The target was the translation elongation factor EFTu/EF1A C-terminal domain-containing protein from Hymenobacter.

Target sequence: MKNSETKRLELDFTCSLPEVRLRPGLRTSVWAEDAPEYCTPCEFQQVAGSSAPVRVKVVVLDPDDRITERYVHATFYFGHPGRIVGYGQLVALVGEED

Starting nanobody, numbered sequentially along the chain: EVQLVESGGGLVQPGGSLRLSCAASGRIDRSYAMGWFRQAPGQEREFVALISWTGKTTDYSDSAKGRFTISRDNAKNTVYLQMNSLKPEDTGVYFCAALSLRRDGYDYWGQGTQVTVSS

Folding the sequences together gives this model.
Amino acid sequence: MKNSETKRLELDFTCSLPEVRLRPGLRTSVWAEDAPEYCTPCEFQQVAGSSAPVRVKVVVLDPDDRITERYVHATFYFGHPGRIVGYGQLVALVGEED
Amino acid sequence: EVQLVESGGGLVQPGGSLRLSCAASGRIDRSYAMGWFRQAPGQEREFVALISWTGKTTDYSDSAKGRFTISRDNAKNTVYLQMNSLKPEDTGVYFCAALSLRRDGYDYWGQGTQVTVSS
Repeated sequence: MKNSETKRLELDFTCSLPEVRLRPGLRTSVWAEDAPEYCTPCEFQQVAGSSAPVRVKVVVLDPDDRITERYVHATFYFGHPGRIVGYGQLVALVGEED
Repeated sequence: EVQLVESGGGLVQPGGSLRLSCAASGRIDRSYAMGWFRQAPGQEREFVALISWTGKTTDYSDSAKGRFTISRDNAKNTVYLQMNSLKPEDTGVYFCAALSLRRDGYDYWGQGTQVTVSS
């Protein structure tokens, strides 16, 4: 993913599929519940905790700057193609990690 | 109901190119992403490429990156996979899919088109 076209999201995430191993490096698609047409790739960067909801940080491709602060508290779905693996509420857009 | 029909498969030598097409009948809307998957004999079906409804974002498997390009033409209700620099490892049946982005949605799959990369 190109850095100039990415956003970093912090979410409270619930995994819906028990067979999915939630860990850094997991790649899925992500979309806001009300905007599936902007479905876009993402990668989990941090997974903190072991019981739902789990605090996660993800990097998403957002070249048109569609994910803005107005989406804080909105529900996002996460999935591998054809299969929703979980959902989360956006806590914050976060700056680049050191 | 939605039906997906793939075409464009065939026999090609290593290093060759093929362009797959997937024509959809019925209504596909903004709640679907379109994708290509492939399956070799004795293997599980694997992800190849995905394109959003708007066409603005795409994703590829590691094996497809740099060689394959997914695109779509919503006016023709058609999705394409341009496959370049084909390798014997790309051999398999390629399936088009309309993948629901709703929790309770139904996914649609094509019947597949055979791609064989062999000298």

All structures and binding outcomes here were computed predictions, and none was measured in an experiment.

## Candidate 1: R103M

The R103M variant was predicted to bind less strongly than the starting design. In the binder's CDR3, Arg103 had rested against the target's Tyr77 and Ile84. Methionine kept a long side chain but gave up the charge. The variant could not be placed reliably on the target, so the cause remained unclear.

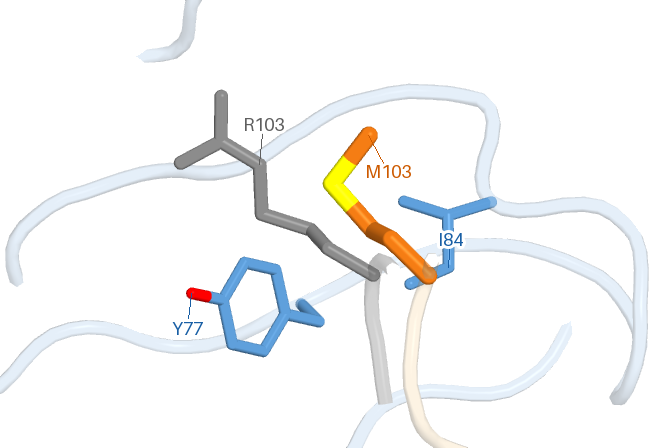
R103M near target Tyr77 and Ile84, with the old side chain gray, the new one orange and target residues blue. Each close-up shows one of several predicted models, with close polar atoms joined by dashes; the description keeps to bonds found in a majority of the models.

## Candidate 2: T57E+L99W

Predicted affinity following T57E+L99W turned out much lower, with no dependable binding mode. Thr57 in CDR2 had hydrogen-bonded to the backbone of target Cys39 amid Thr40, Leu61 and Pro63, while Leu99 in CDR3 had lain against target Pro81 and Gly82. Either larger replacement might have crowded its site, and the starting design remained the current lead.

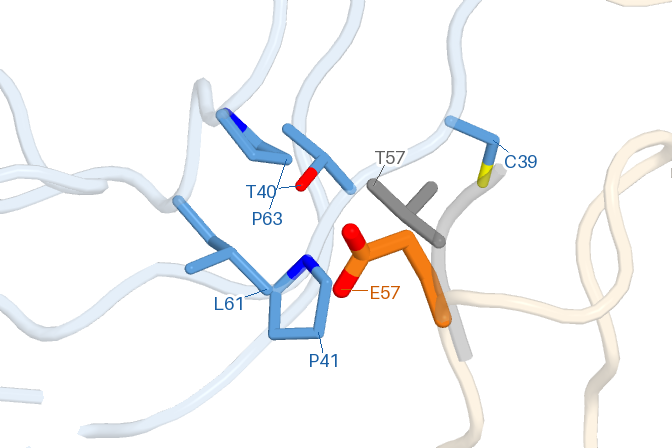
T57E beside target Cys39, Thr40, Leu61 and Pro63.

## Candidate 3: S31P+T58I

When S31P+T58I was applied, modelled binding went up sharply. Ser31 in CDR1 had only grazed target Pro36, whereas Pro31 settled against target Glu37. Position 58 in CDR2 merely brushed target Pro41 before and after.

The binder's Ala33, Phe47 and Leu50 gained contacts with target Glu37, His80 and Cys39, respectively, while its Arg30 lost hydrogen bonds to the backbones of target Asp34 and Glu37. Proline may have stiffened CDR1 in a useful shape, but neither mutation was tested alone. Both were carried forward in the new lead.

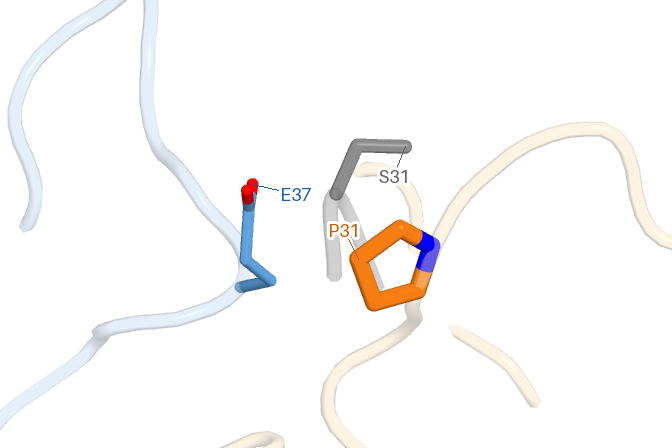
S31P beside target Glu37, with the old binder laid onto the new pose.

## Candidate 4: R103L

The R103L variant was expected to bind about as strongly as the current lead. Arg103 had touched target Tyr77, while leucine found no lasting partner. Nearby, the binder's Leu101 lost its packing and backbone hydrogen bond with target Trp31, and its Leu99 gained contact with target Trp31 and Pro36. Arginine therefore seemed dispensable in this lead, although the mutation was not kept.

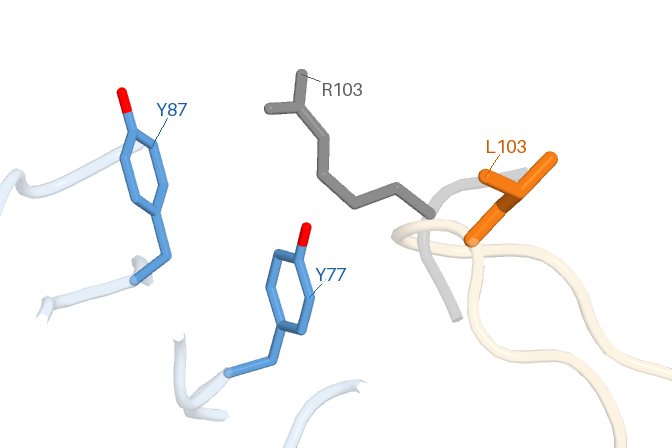
R103L near target Tyr77 and Tyr87.

## Candidate 5: L50S

Computed affinity following L50S was far lower, and no convincing complex emerged. Leu50 in CDR2 had packed against target Cys39. Small, polar serine probably left a gap where a hydrophobic side chain had excluded water, and the lead kept its leucine.

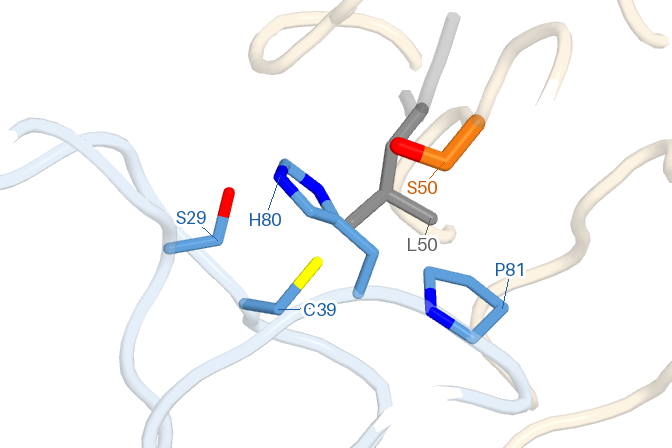
L50S among target Ser29, Cys39, His80 and Pro81.

## Candidate 6: S100A

With S100A applied, predicted binding went up. This CDR3 position only skimmed target Pro36 as either serine or alanine. The binder's Leu99 gained packing against target Trp31 and Pro36, while its Leu101 gave up its packing and backbone hydrogen bond with that tryptophan.

The same exchange had accompanied R103L without benefit, so the contacts alone did not explain the gain. Removing the hydroxyl may have favored the loop's bound shape. This candidate became the current lead.

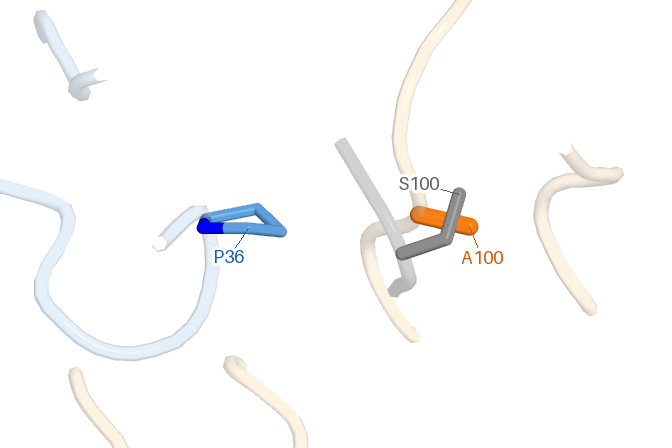
S100A beside target Pro36.

## Candidate 7: Y32V+R102I

The Y32V+R102I variant was predicted to bind far less strongly. Tyr32 in CDR1 had made only glancing contact with target Glu37, whereas valine nestled against target Trp31, Pro36 and Cys39. In CDR3, isoleucine did not maintain Arg102's contact with target Tyr77.

The binder's Ala33 and Ala97 picked up target Cys39 and Pro81, respectively, but Pro31 and Ala33 left target Glu37, and Leu50 left target Cys39. The new hydrophobic packing apparently could not repay these losses. Both mutations were dropped, their separate effects unknown.

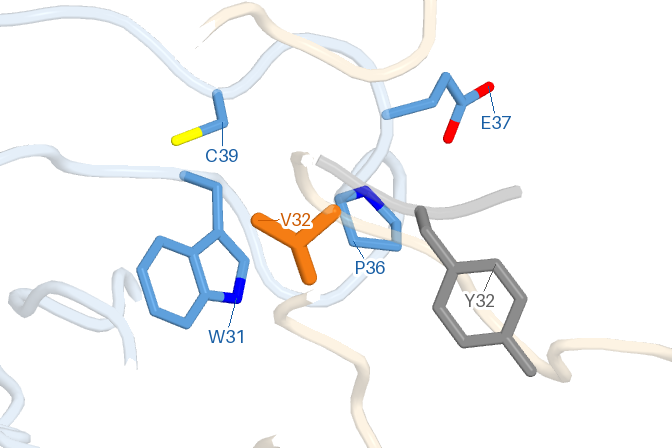
Y32V among target Trp31, Pro36, Glu37 and Cys39, with the old binder laid onto the new pose.

## Candidate 8: D59R+L99D

Modelled affinity following D59R+L99D fell steeply, leaving no trustworthy pose. Asp59 in CDR2 had hydrogen-bonded to target Ser29 and His80 and touched Pro41. Arginine brought extra bulk and a positive charge near target Arg27. Aspartate at 99 put a charge where leucine had covered target Trp31, Pro36 and Pro81. Either mismatch could have sufficed, and neither mutation was retained.

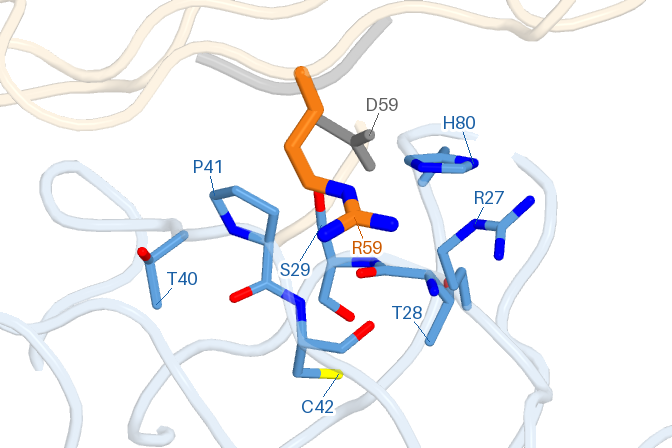
D59R near target Arg27, Ser29, Pro41 and His80, with the variant laid onto the earlier design's pose.

## Candidate 9: K56H

Once K56H was introduced, computed binding went down markedly. Lys56 in CDR2 had lain against target Asp64 and formed a salt bridge with it. Histidine, shorter and mostly neutral, probably could not sustain that pairing. The variant had no well-defined placement, and the lead was unchanged.

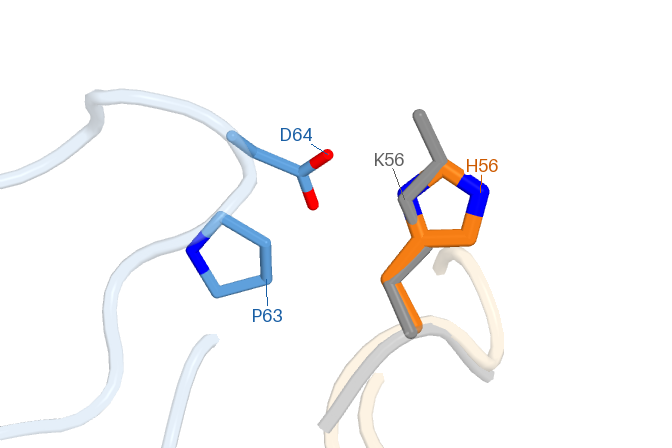
K56H near target Pro63 and Asp64.

## Candidate 10: P31S+A33L

The P31S+A33L variant was expected to bind much less strongly and was set aside without a reliable pose. Pro31 and Ala33 in CDR1 had both packed against target Glu37. Serine restored backbone freedom, while leucine may have been too large for the space alanine occupied. The pairing left open which mattered more.

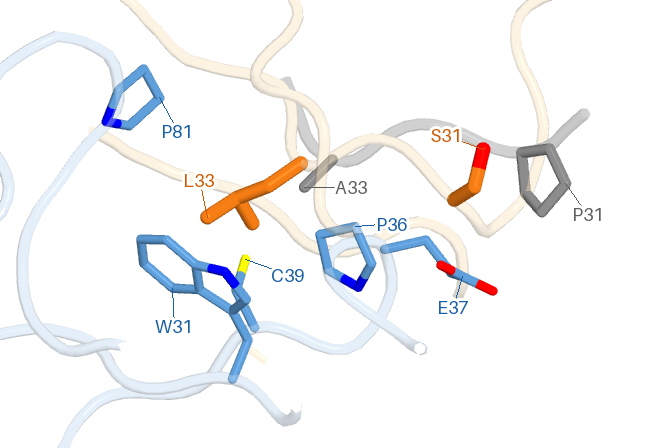
P31S+A33L near target Trp31, Pro36, Glu37 and Cys39, with the variant laid onto the earlier design's pose.

## Candidate 11: T57V

Predicted affinity following T57V turned out far lower, with the binding mode uncertain. The lead's Thr57 had hydrogen-bonded to the backbone of target Cys39 and packed against Thr40 and Pro63. Valine has nearly the same shape but a methyl in place of the hydroxyl, which pointed to the hydrogen bond as the important feature. Threonine stayed.

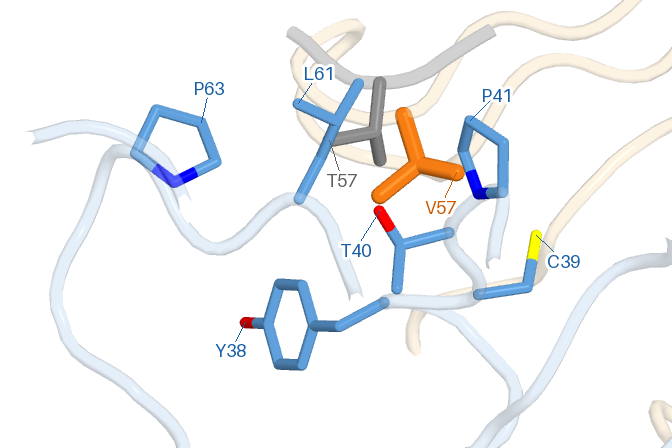
T57V near target Cys39, Thr40 and Pro63, with the variant laid onto the earlier design's pose.

## Candidate 12: P31S+T57V

When P31S+T57V was applied, modelled binding dropped heavily, and no credible complex formed. The mutations removed the proline that met target Glu37 and the hydroxyl that reached the backbone of target Cys39. Since T57V alone had caused a large predicted loss, this discarded candidate revealed little about position 31.

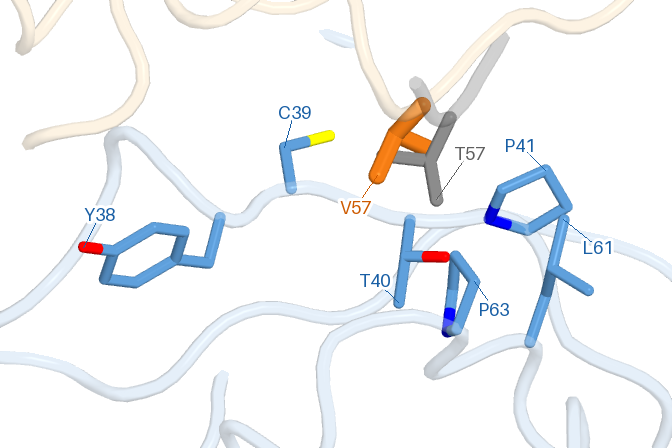
T57V beside target Cys39, Thr40, Leu61 and Pro63.

## Candidate 13: W53H+T54V

The W53H+T54V variant was computed to bind far less strongly and could not be positioned with confidence. In CDR2, Trp53 had packed against target Glu37 and shared a backbone-to-backbone hydrogen bond with it, while Thr54 had leaned on target Tyr38. Histidine offered a smaller ring and valine lacked a hydroxyl, so either might have unsettled the loop. Neither entered the lead.

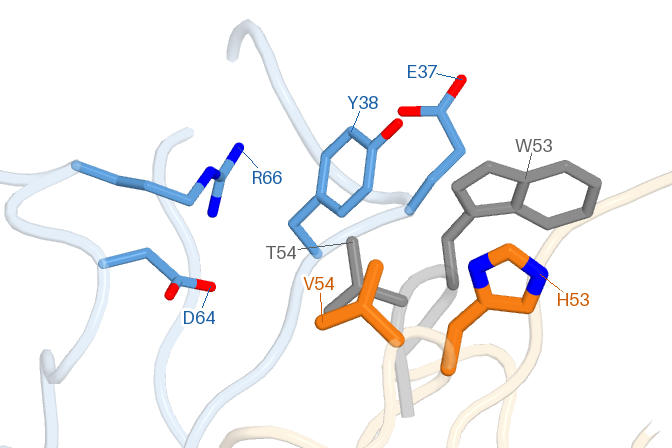
W53H+T54V near target Glu37, Tyr38, Asp64 and Arg66.

## Candidate 14: D59Q

Expected affinity following D59Q was much lower, and the pose was unresolved. Glutamine can form hydrogen bonds, but it is longer than aspartate and uncharged. The binder's links to target Ser29 and His80 therefore seemed to need a short reach, a negative charge or both. Asp59 was retained.

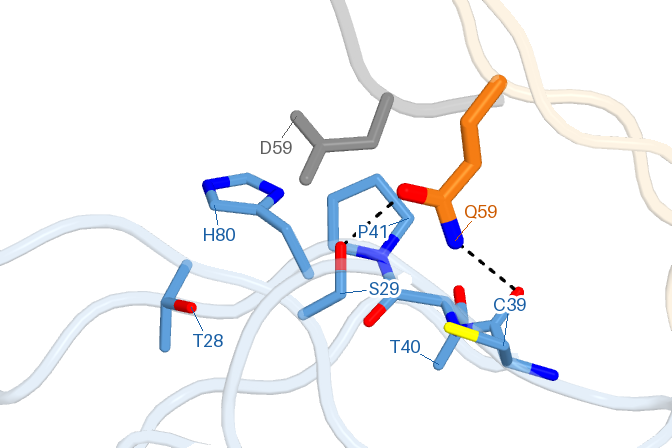
D59Q beside target Ser29, Pro41 and His80.

## Candidate 15: I58T+L101Q

With I58T+L101Q in place, predicted binding went down substantially. Position 58 still only brushed target Pro41, while Gln101 in CDR3 failed to hold the contact that leucine had made with target Pro36. That lost packing may have mattered, as may an indirect role of Ile58 in supporting CDR2. Neither mutation was carried forward.

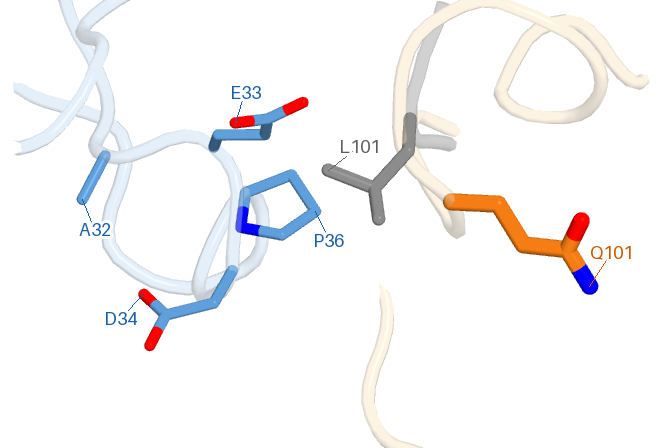
L101Q near target Glu33, Asp34 and Pro36.

## Candidate 16: L101K

The L101K variant was predicted to bind more strongly than the current lead. Lysine preserved leucine's contact with target Pro36 and also reached target Asp34. Its long hydrocarbon stem could plausibly pack as glutamine had not, and its positive tip may have suited the acidic loop, although no salt bridge was seen. The mutation was kept.

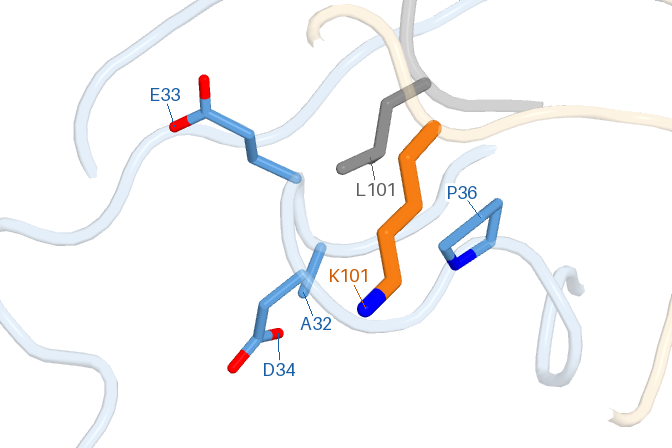
L101K near target Glu33, Asp34 and Pro36.

## What this target wanted from a binder

The best design overall carried S31P+T58I+S100A+L101K. It had a confidently modelled interface and was predicted to bind far more strongly than the starting nanobody.

Final sequence: EVQLVESGGGLVQPGGSLRLSCAASGRIDRPYAMGWFRQAPGQEREFVALISWTGKTIDYSDSAKGRFTISRDNAKNTVYLQMNSLKPEDTGVYFCAALAKRRDGYDYWGQGTQVTVSS

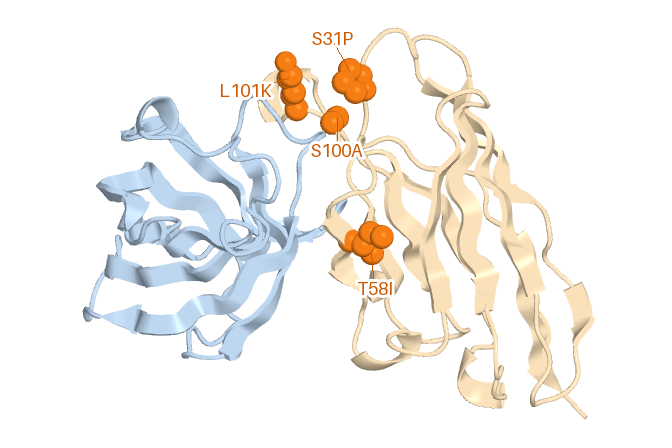
The whole final complex, with the target pale blue, the binder pale orange and side chains that differ from the start as orange spheres.

The predictions favored precise chemistry in the binder's CDR2: hydrophobic Leu50 against target Cys39 and Pro81, positive Lys56 opposite target Asp64, the Thr57 hydroxyl at the target Cys39 backbone, and short, acidic Asp59 beside target Ser29 and His80. Trp53 and Thr54, changed only together, met target Glu37 and Tyr38.

In CDR1, the favored arrangement set compact Pro31 and Ala33 against target Glu37, with Pro31 gained only alongside Ile58. In CDR3, it placed nonpolar Leu99 over target Trp31, Pro36 and Pro81, small Ala100 next to it, and long, positive Lys101 by target Asp34 and Pro36. The framework's aromatic Phe37, Phe47 and Trp109 covered the target's His80–Pro81 patch, though they were never varied.

The predictions argued most clearly against a small polar residue at binder position 50 and against losing the charge at 56, the hydroxyl at 57 or the aspartate at 59. Less certainly, since they came from paired mutations, they also discouraged added bulk at 33, a large ring or negative charge at 99, and giving up Tyr32 and Arg102 for branched hydrophobic side chains.